Mutating an antibody Fv against a winged helix-turn-helix protein

The surface this antibody covers combines helices, the loops between them and a stretch near the target's C-terminus, mixing hydrophobic and charged side chains. The target is a winged helix-turn-helix domain-containing protein from Actinomycetes, possibly just one domain of it. All structures and binding effects here are computed by a model, not measured.

Target sequence: MRTKAPALFPVFRSGAVARILALLCLHPTEQYSLADISRLTDVPSGTVHREVSRLVGADILDETYVGRTRLVRMNRDHPAADPLTRLVEVVLGPATIIGEEFSQISGAVKVLIFGSWAARHHGEAGHQPHDVDVLVVGDVRRTEMYKAADRSQDRLGIDVNPTMRSLAEWEDGSDRLVSEIKARPWLDVTPALEET

Starting antibody: VH: QVQLQQSGPELVRPGVSVKISCKGSGYTFTDFNMHWVKQSHAKSLEWIGVFYPEEGETNYNQKFKGRATMTVDKSSSTAYMELARLTSEDSAIYYCARNSPFFLFIFSMAYWGQGTSVTVSS VL: DIVLTQSPASLAVSLGQRATISCRASESDSRLLKLKLNWFQQKPGQPPKLLISAATNRESGVPARFIGSGSGTDFSLNIHPVEEDDTAMYFCQQGFSDSKTFGGGTKLEIK

Antibody residues are marked VH or VL and numbered sequentially along each chain; unmarked residues are the target's. Each candidate is built on and compared with the baseline, the best design so far.

What does VH Y52->K do in CDR-H2? It is predicted to be deleterious, so the baseline stands. The tyrosine lies against D42 and P44, whereas the lysine variant cannot be placed reliably. Lysine could in principle pair with D42, but a flat ring probably suits the proline surface better.

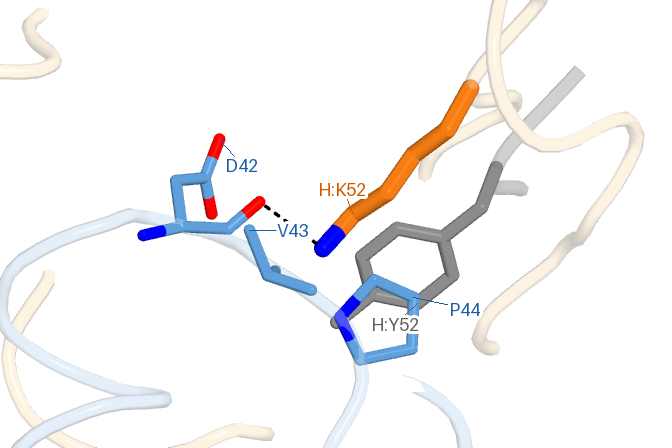
VH Y52->K beside D42, V43 and P44, with the old side chain gray, the new one orange and target residues blue. Here and below, any dashes link polar atoms that lie close in one sampled model; the text goes by what most predictions agree on, which may be fewer bonds.

How does VH F107->E in CDR-H3 fare with VL K34->F in CDR-L1? The pair is strongly disfavored by the calculation and is dropped. VH F107 rests on R19, T41 and D42, while VL K34 has no consistent partner. The modelled complex is too uncertain to show new contacts. Trading a ring for an acid near D42 is a plausible cause, though the mutations are not separated.

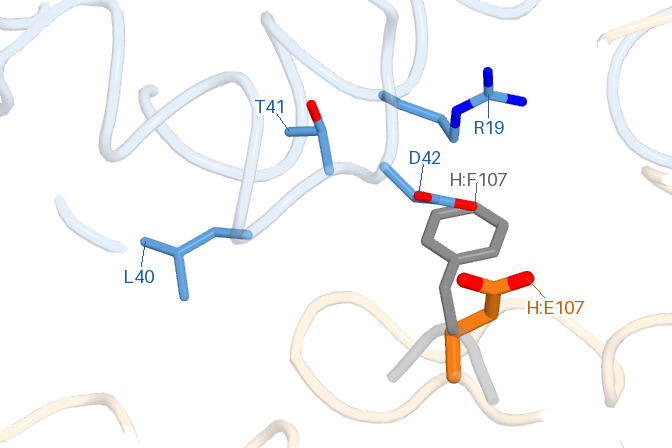
VH F107->E with R19, L40, T41 and D42.

What follows from VL F96->L in CDR-L3? The change is predicted to be neutral and is not kept. Leucine leans on R39 as phenylalanine does, suggesting that this contact needs no ring. Elsewhere, VL L35 reaches L193, and VL S60 replaces VL R58 against W186.

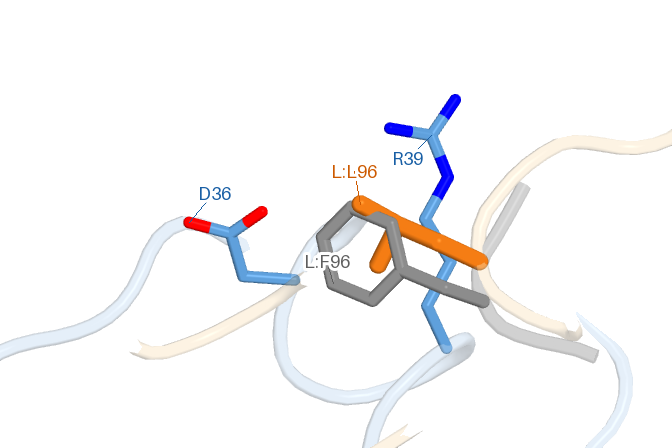
VL F96->L near D36 and R39.

What about VL N57->R in CDR-L2? This candidate is predicted to bind better and becomes the baseline. The asparagine only grazes D188, but arginine hydrogen-bonds to the backbone of D188 and T190. Its length and hydrogen-bond donors probably suit the exposed carbonyls of this loop. VL S60 also gains a hydrogen bond and packing with W186, which VL R58 leaves.

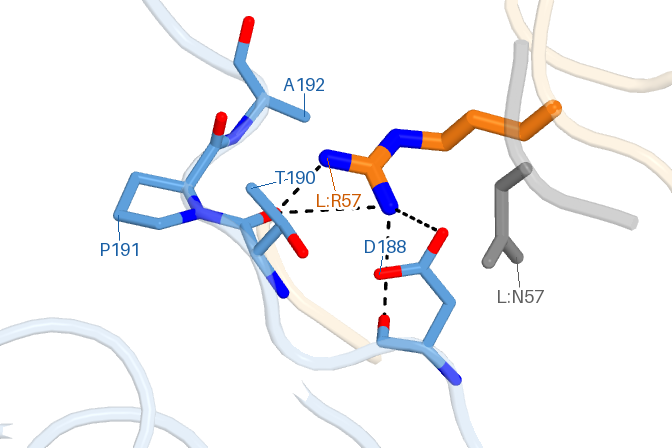
VL N57->R alongside D188, T190, P191 and A192.

Where do VH D31->N in CDR-H1 and VH N99->D in CDR-H3 leave the design? They come out about level in the prediction, and the baseline is unchanged. VH position 31 swaps a glancing contact with K4 for one with L8. VH N99 hydrogen-bonds to D42, while the aspartate finds no lasting partner. That bond may be dispensable, or offset by shifts such as VH F102 settling on T41.

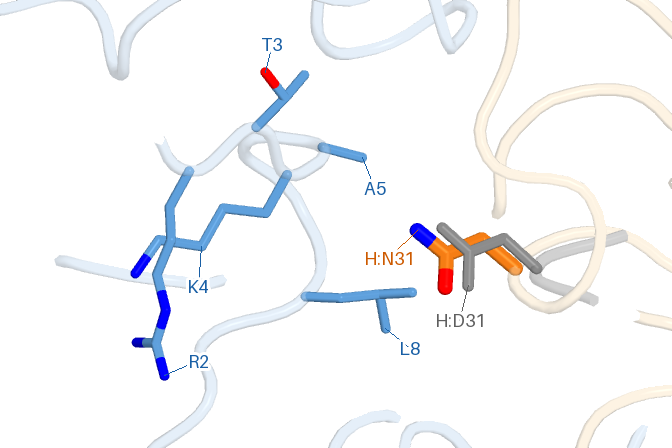
VH D31->N near R2, T3, K4, A5 and L8.

How does the model respond to VL F96->D? It expects a weaker binder, so phenylalanine stays. The aspartate keeps the contact with R39 and adds a salt bridge, but VH E55 loses T47 and VH N99 loses its bond to D42. An exposed salt bridge may not repay the cost of shedding water and giving up nonpolar surface.

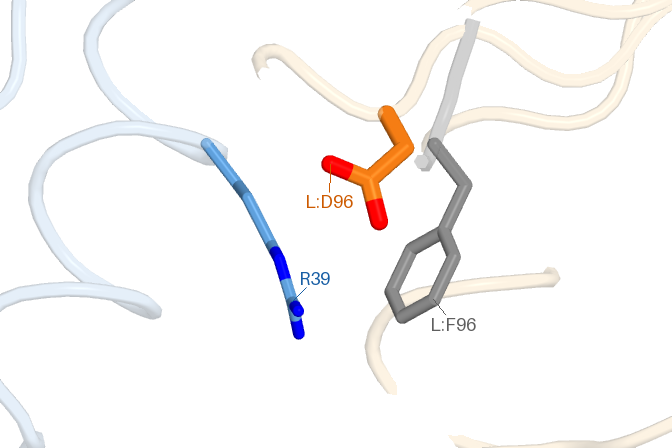
VL F96->D facing R39.

What happens with VH F107->R plus VL K36->W in CDR-L1? The candidate comes out behind in the prediction and is set aside. Where the ring covered R19, T41 and D42, arginine forms a salt bridge with D42 and hydrogen bonds to the L40 and T41 backbone, but leaves R19. Tryptophan lies on R39 and L40, giving up the lysine's bond to the R39 backbone. Either loss could outweigh the new contacts.

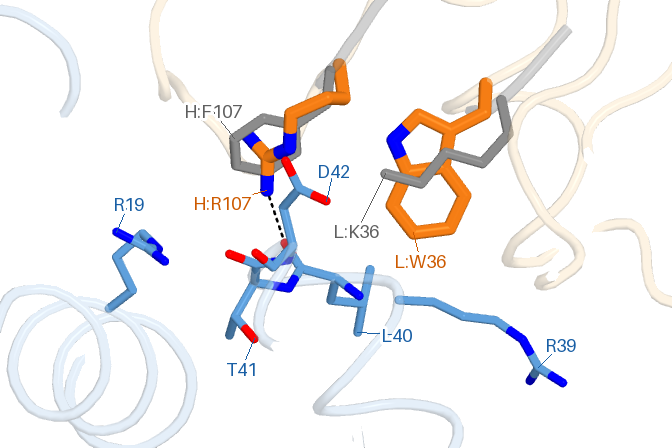
VH F107->R and VL K36->W with R19, R39, L40, T41 and D42.

What is the effect of VH F103->P in CDR-H3 together with VL F96->Y? The combination is predicted to be beneficial, and both mutations enter the baseline. Proline only brushes A95 and L187, where phenylalanine pressed on A95, D188 and V189. The tyrosine stays against R39 and adds a hydrogen bond to it through its own backbone. VH F107 also reaches L40, and VL R31 forms a salt bridge with E30. These additions, or a stiffer CDR-H3, may explain the gain, but neither mutation can be credited alone.

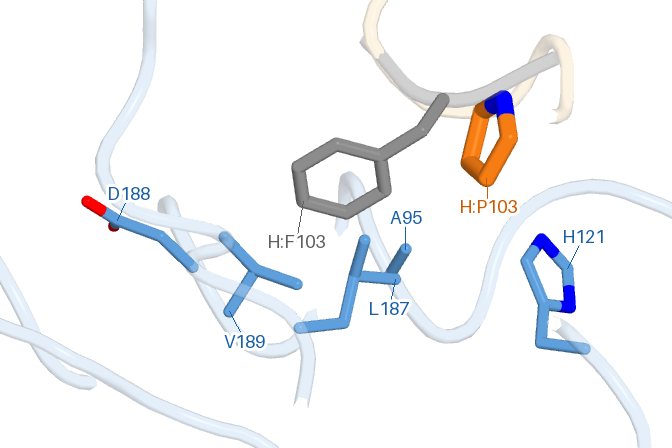
VH F103->P among A95, H121, L187, D188 and V189.

How does VH Y52->F compare? The calculation has no clear preference, so tyrosine remains. Phenylalanine keeps the contact with P44 and adds V43, while the bridge between VL R31 and E30 disappears. Together with the lysine result, this suggests that the ring matters more than its hydroxyl.

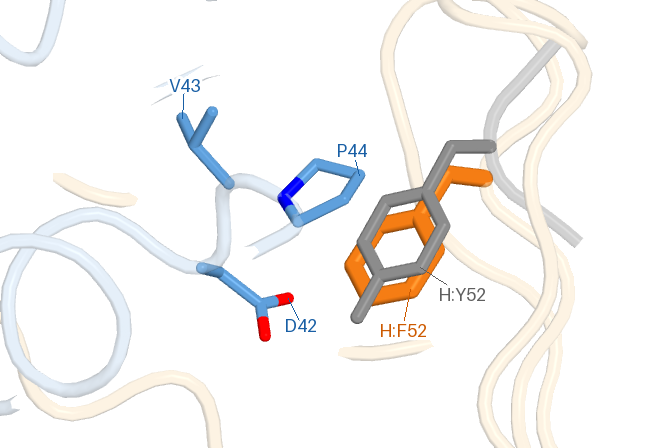
VH Y52->F beside D42, V43 and P44.

What does VH F107->W bring? It is predicted to bind worse and is not adopted. Phenylalanine nestles among R19, L40, T41 and D42, whereas tryptophan keeps just a faint contact with D42. The larger ring apparently fits poorly, and new contacts elsewhere, including a salt bridge from VH E54 to R19, do not compensate.

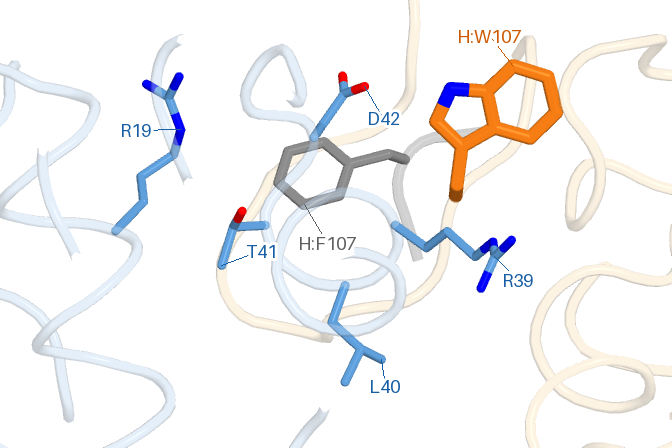
VH F107->W with R19, R39, L40, T41 and D42.

How do VH E55->A in CDR-H2 and VH Y111->N in CDR-H3 perform? Together they are disfavored by the calculation, leaving the baseline in place. The glutamate lies along P44 and T47, which alanine hardly reaches. The tyrosine hydrogen-bonds to the side chain and backbone of H122, while asparagine holds no steady contact. VH P101 also loses H121. Both replacements look too short, though their separate costs are unknown.

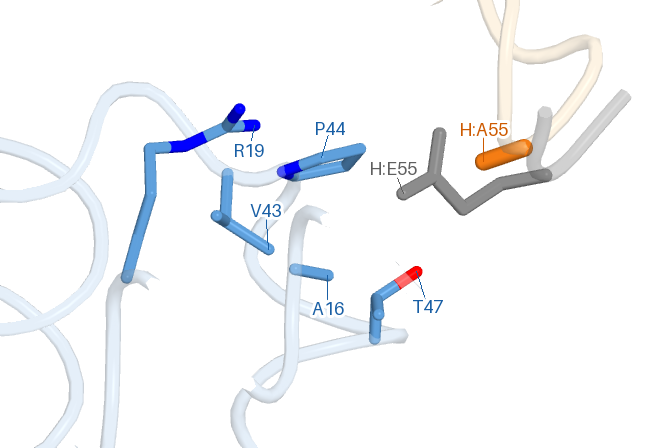
VH E55->A near A16, R19, V43, P44 and T47.

What comes of VH F102->Y in CDR-H3 with VL R57->Y? This is expected to be a much weaker binder, and it is discarded. The antibody shifts on the target, and VH position 102 moves from R19 and L92 to lie against H121 and L187, hydrogen-bonding to H121. The VL tyrosine touches T190 and A192 but lacks the arginine's bonds to the D188 and T190 backbone and its salt bridge with D188. Losing that anchor is a likely contributor, although the VH mutation may share responsibility.

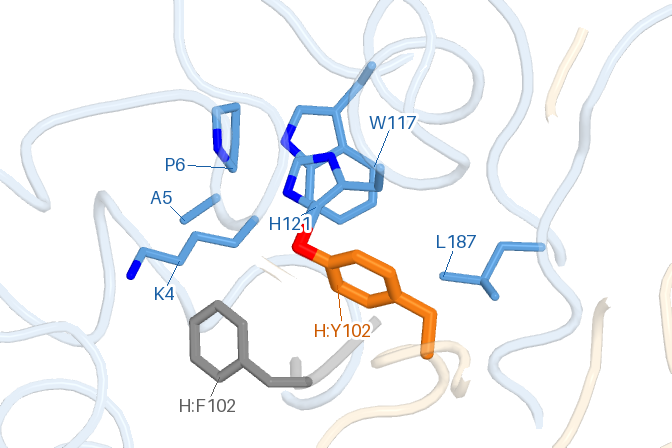
VH F102->Y with K4, A5, P6, W117, H121 and L187, the old binder laid onto the new pose.

What results from VH F32->L in CDR-H1 plus VH E55->H? The pair is predicted to be deleterious and is not carried forward. Leucine loses the phenylalanine's contact with M1, and histidine leaves P44 and T47 to skim S14. The binding position shifts again, and VL R57 loses its bond to T190. Glutamate may help seat CDR-H2, but both of its replacements come with a second mutation.

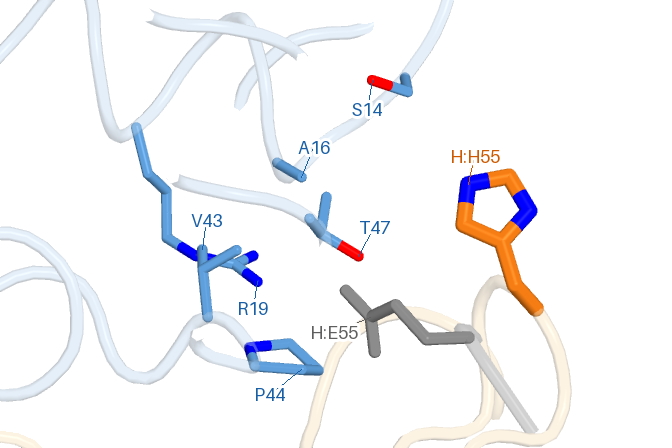
VH E55->H with S14, A16, R19, V43, P44 and T47.

What do VH P103->Y and VL R57->K do together? They come out ahead in the prediction and form the new baseline. Tyrosine sits against A95, H121 and L187, where proline made only light contact, and neighboring VH L104 gains A95 and T96. Lysine preserves the arginine's backbone bonds, its salt bridge with D188 and its contact with A192, and adds packing on D188. Fuller packing by CDR-H3 is a plausible explanation, though the mutations are not tested apart.

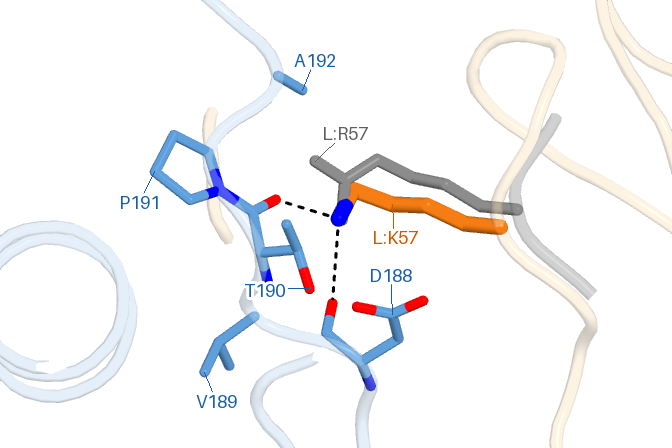
VL R57->K alongside D188, V189, T190, P191 and A192.

This last baseline is the best design overall. It differs from the start by VH F103->Y, VL N57->K and VL F96->Y, and is predicted to bind far better, with a confidently modelled interface.

Final antibody: VH: QVQLQQSGPELVRPGVSVKISCKGSGYTFTDFNMHWVKQSHAKSLEWIGVFYPEEGETNYNQKFKGRATMTVDKSSSTAYMELARLTSEDSAIYYCARNSPFYLFIFSMAYWGQGTSVTVSS VL: DIVLTQSPASLAVSLGQRATISCRASESDSRLLKLKLNWFQQKPGQPPKLLISAATKRESGVPARFIGSGSGTDFSLNIHPVEEDDTAMYFCQQGYSDSKTFGGGTKLEIK

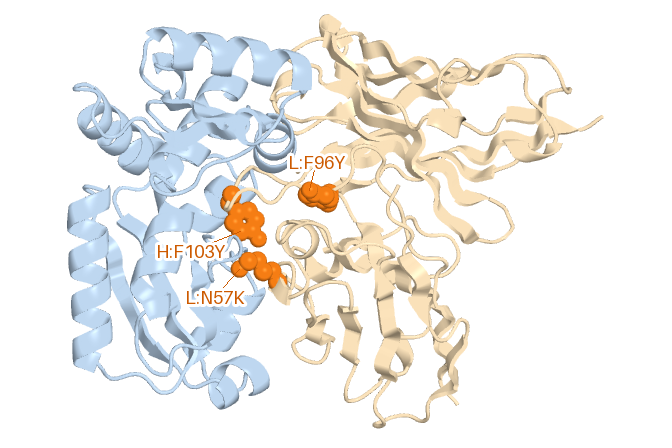
The final complex, with the target pale blue, the binder pale orange and side chains that differ from the start as orange spheres.

For this target, the predictions favor a long, positive side chain at VL 57, arginine or lysine, to engage D188 and the loop backbone. They favor phenylalanine at VH 107 against R19, T41 and D42, and an aromatic ring at VH 52 on P44. R39 is best met by an uncharged side chain at VL 96, with tyrosine in the best design. VH 103 is more flexible, since both proline and tyrosine appear in favored pairs.

The rest of the modelled interface rests on hydrophobic VH F102, L104 and F105 covering R19, A95, T96, L23 and L40, and on VH E55 and E57 meeting P44, T47 and R50, although none of these is tested alone. The predictions argue against enlarging VH 107, and against replacing well-seated rings with charges, even when a salt bridge forms. More tentatively, they discourage shortening VH 55 and VH 111 together or removing the charge at VL 57.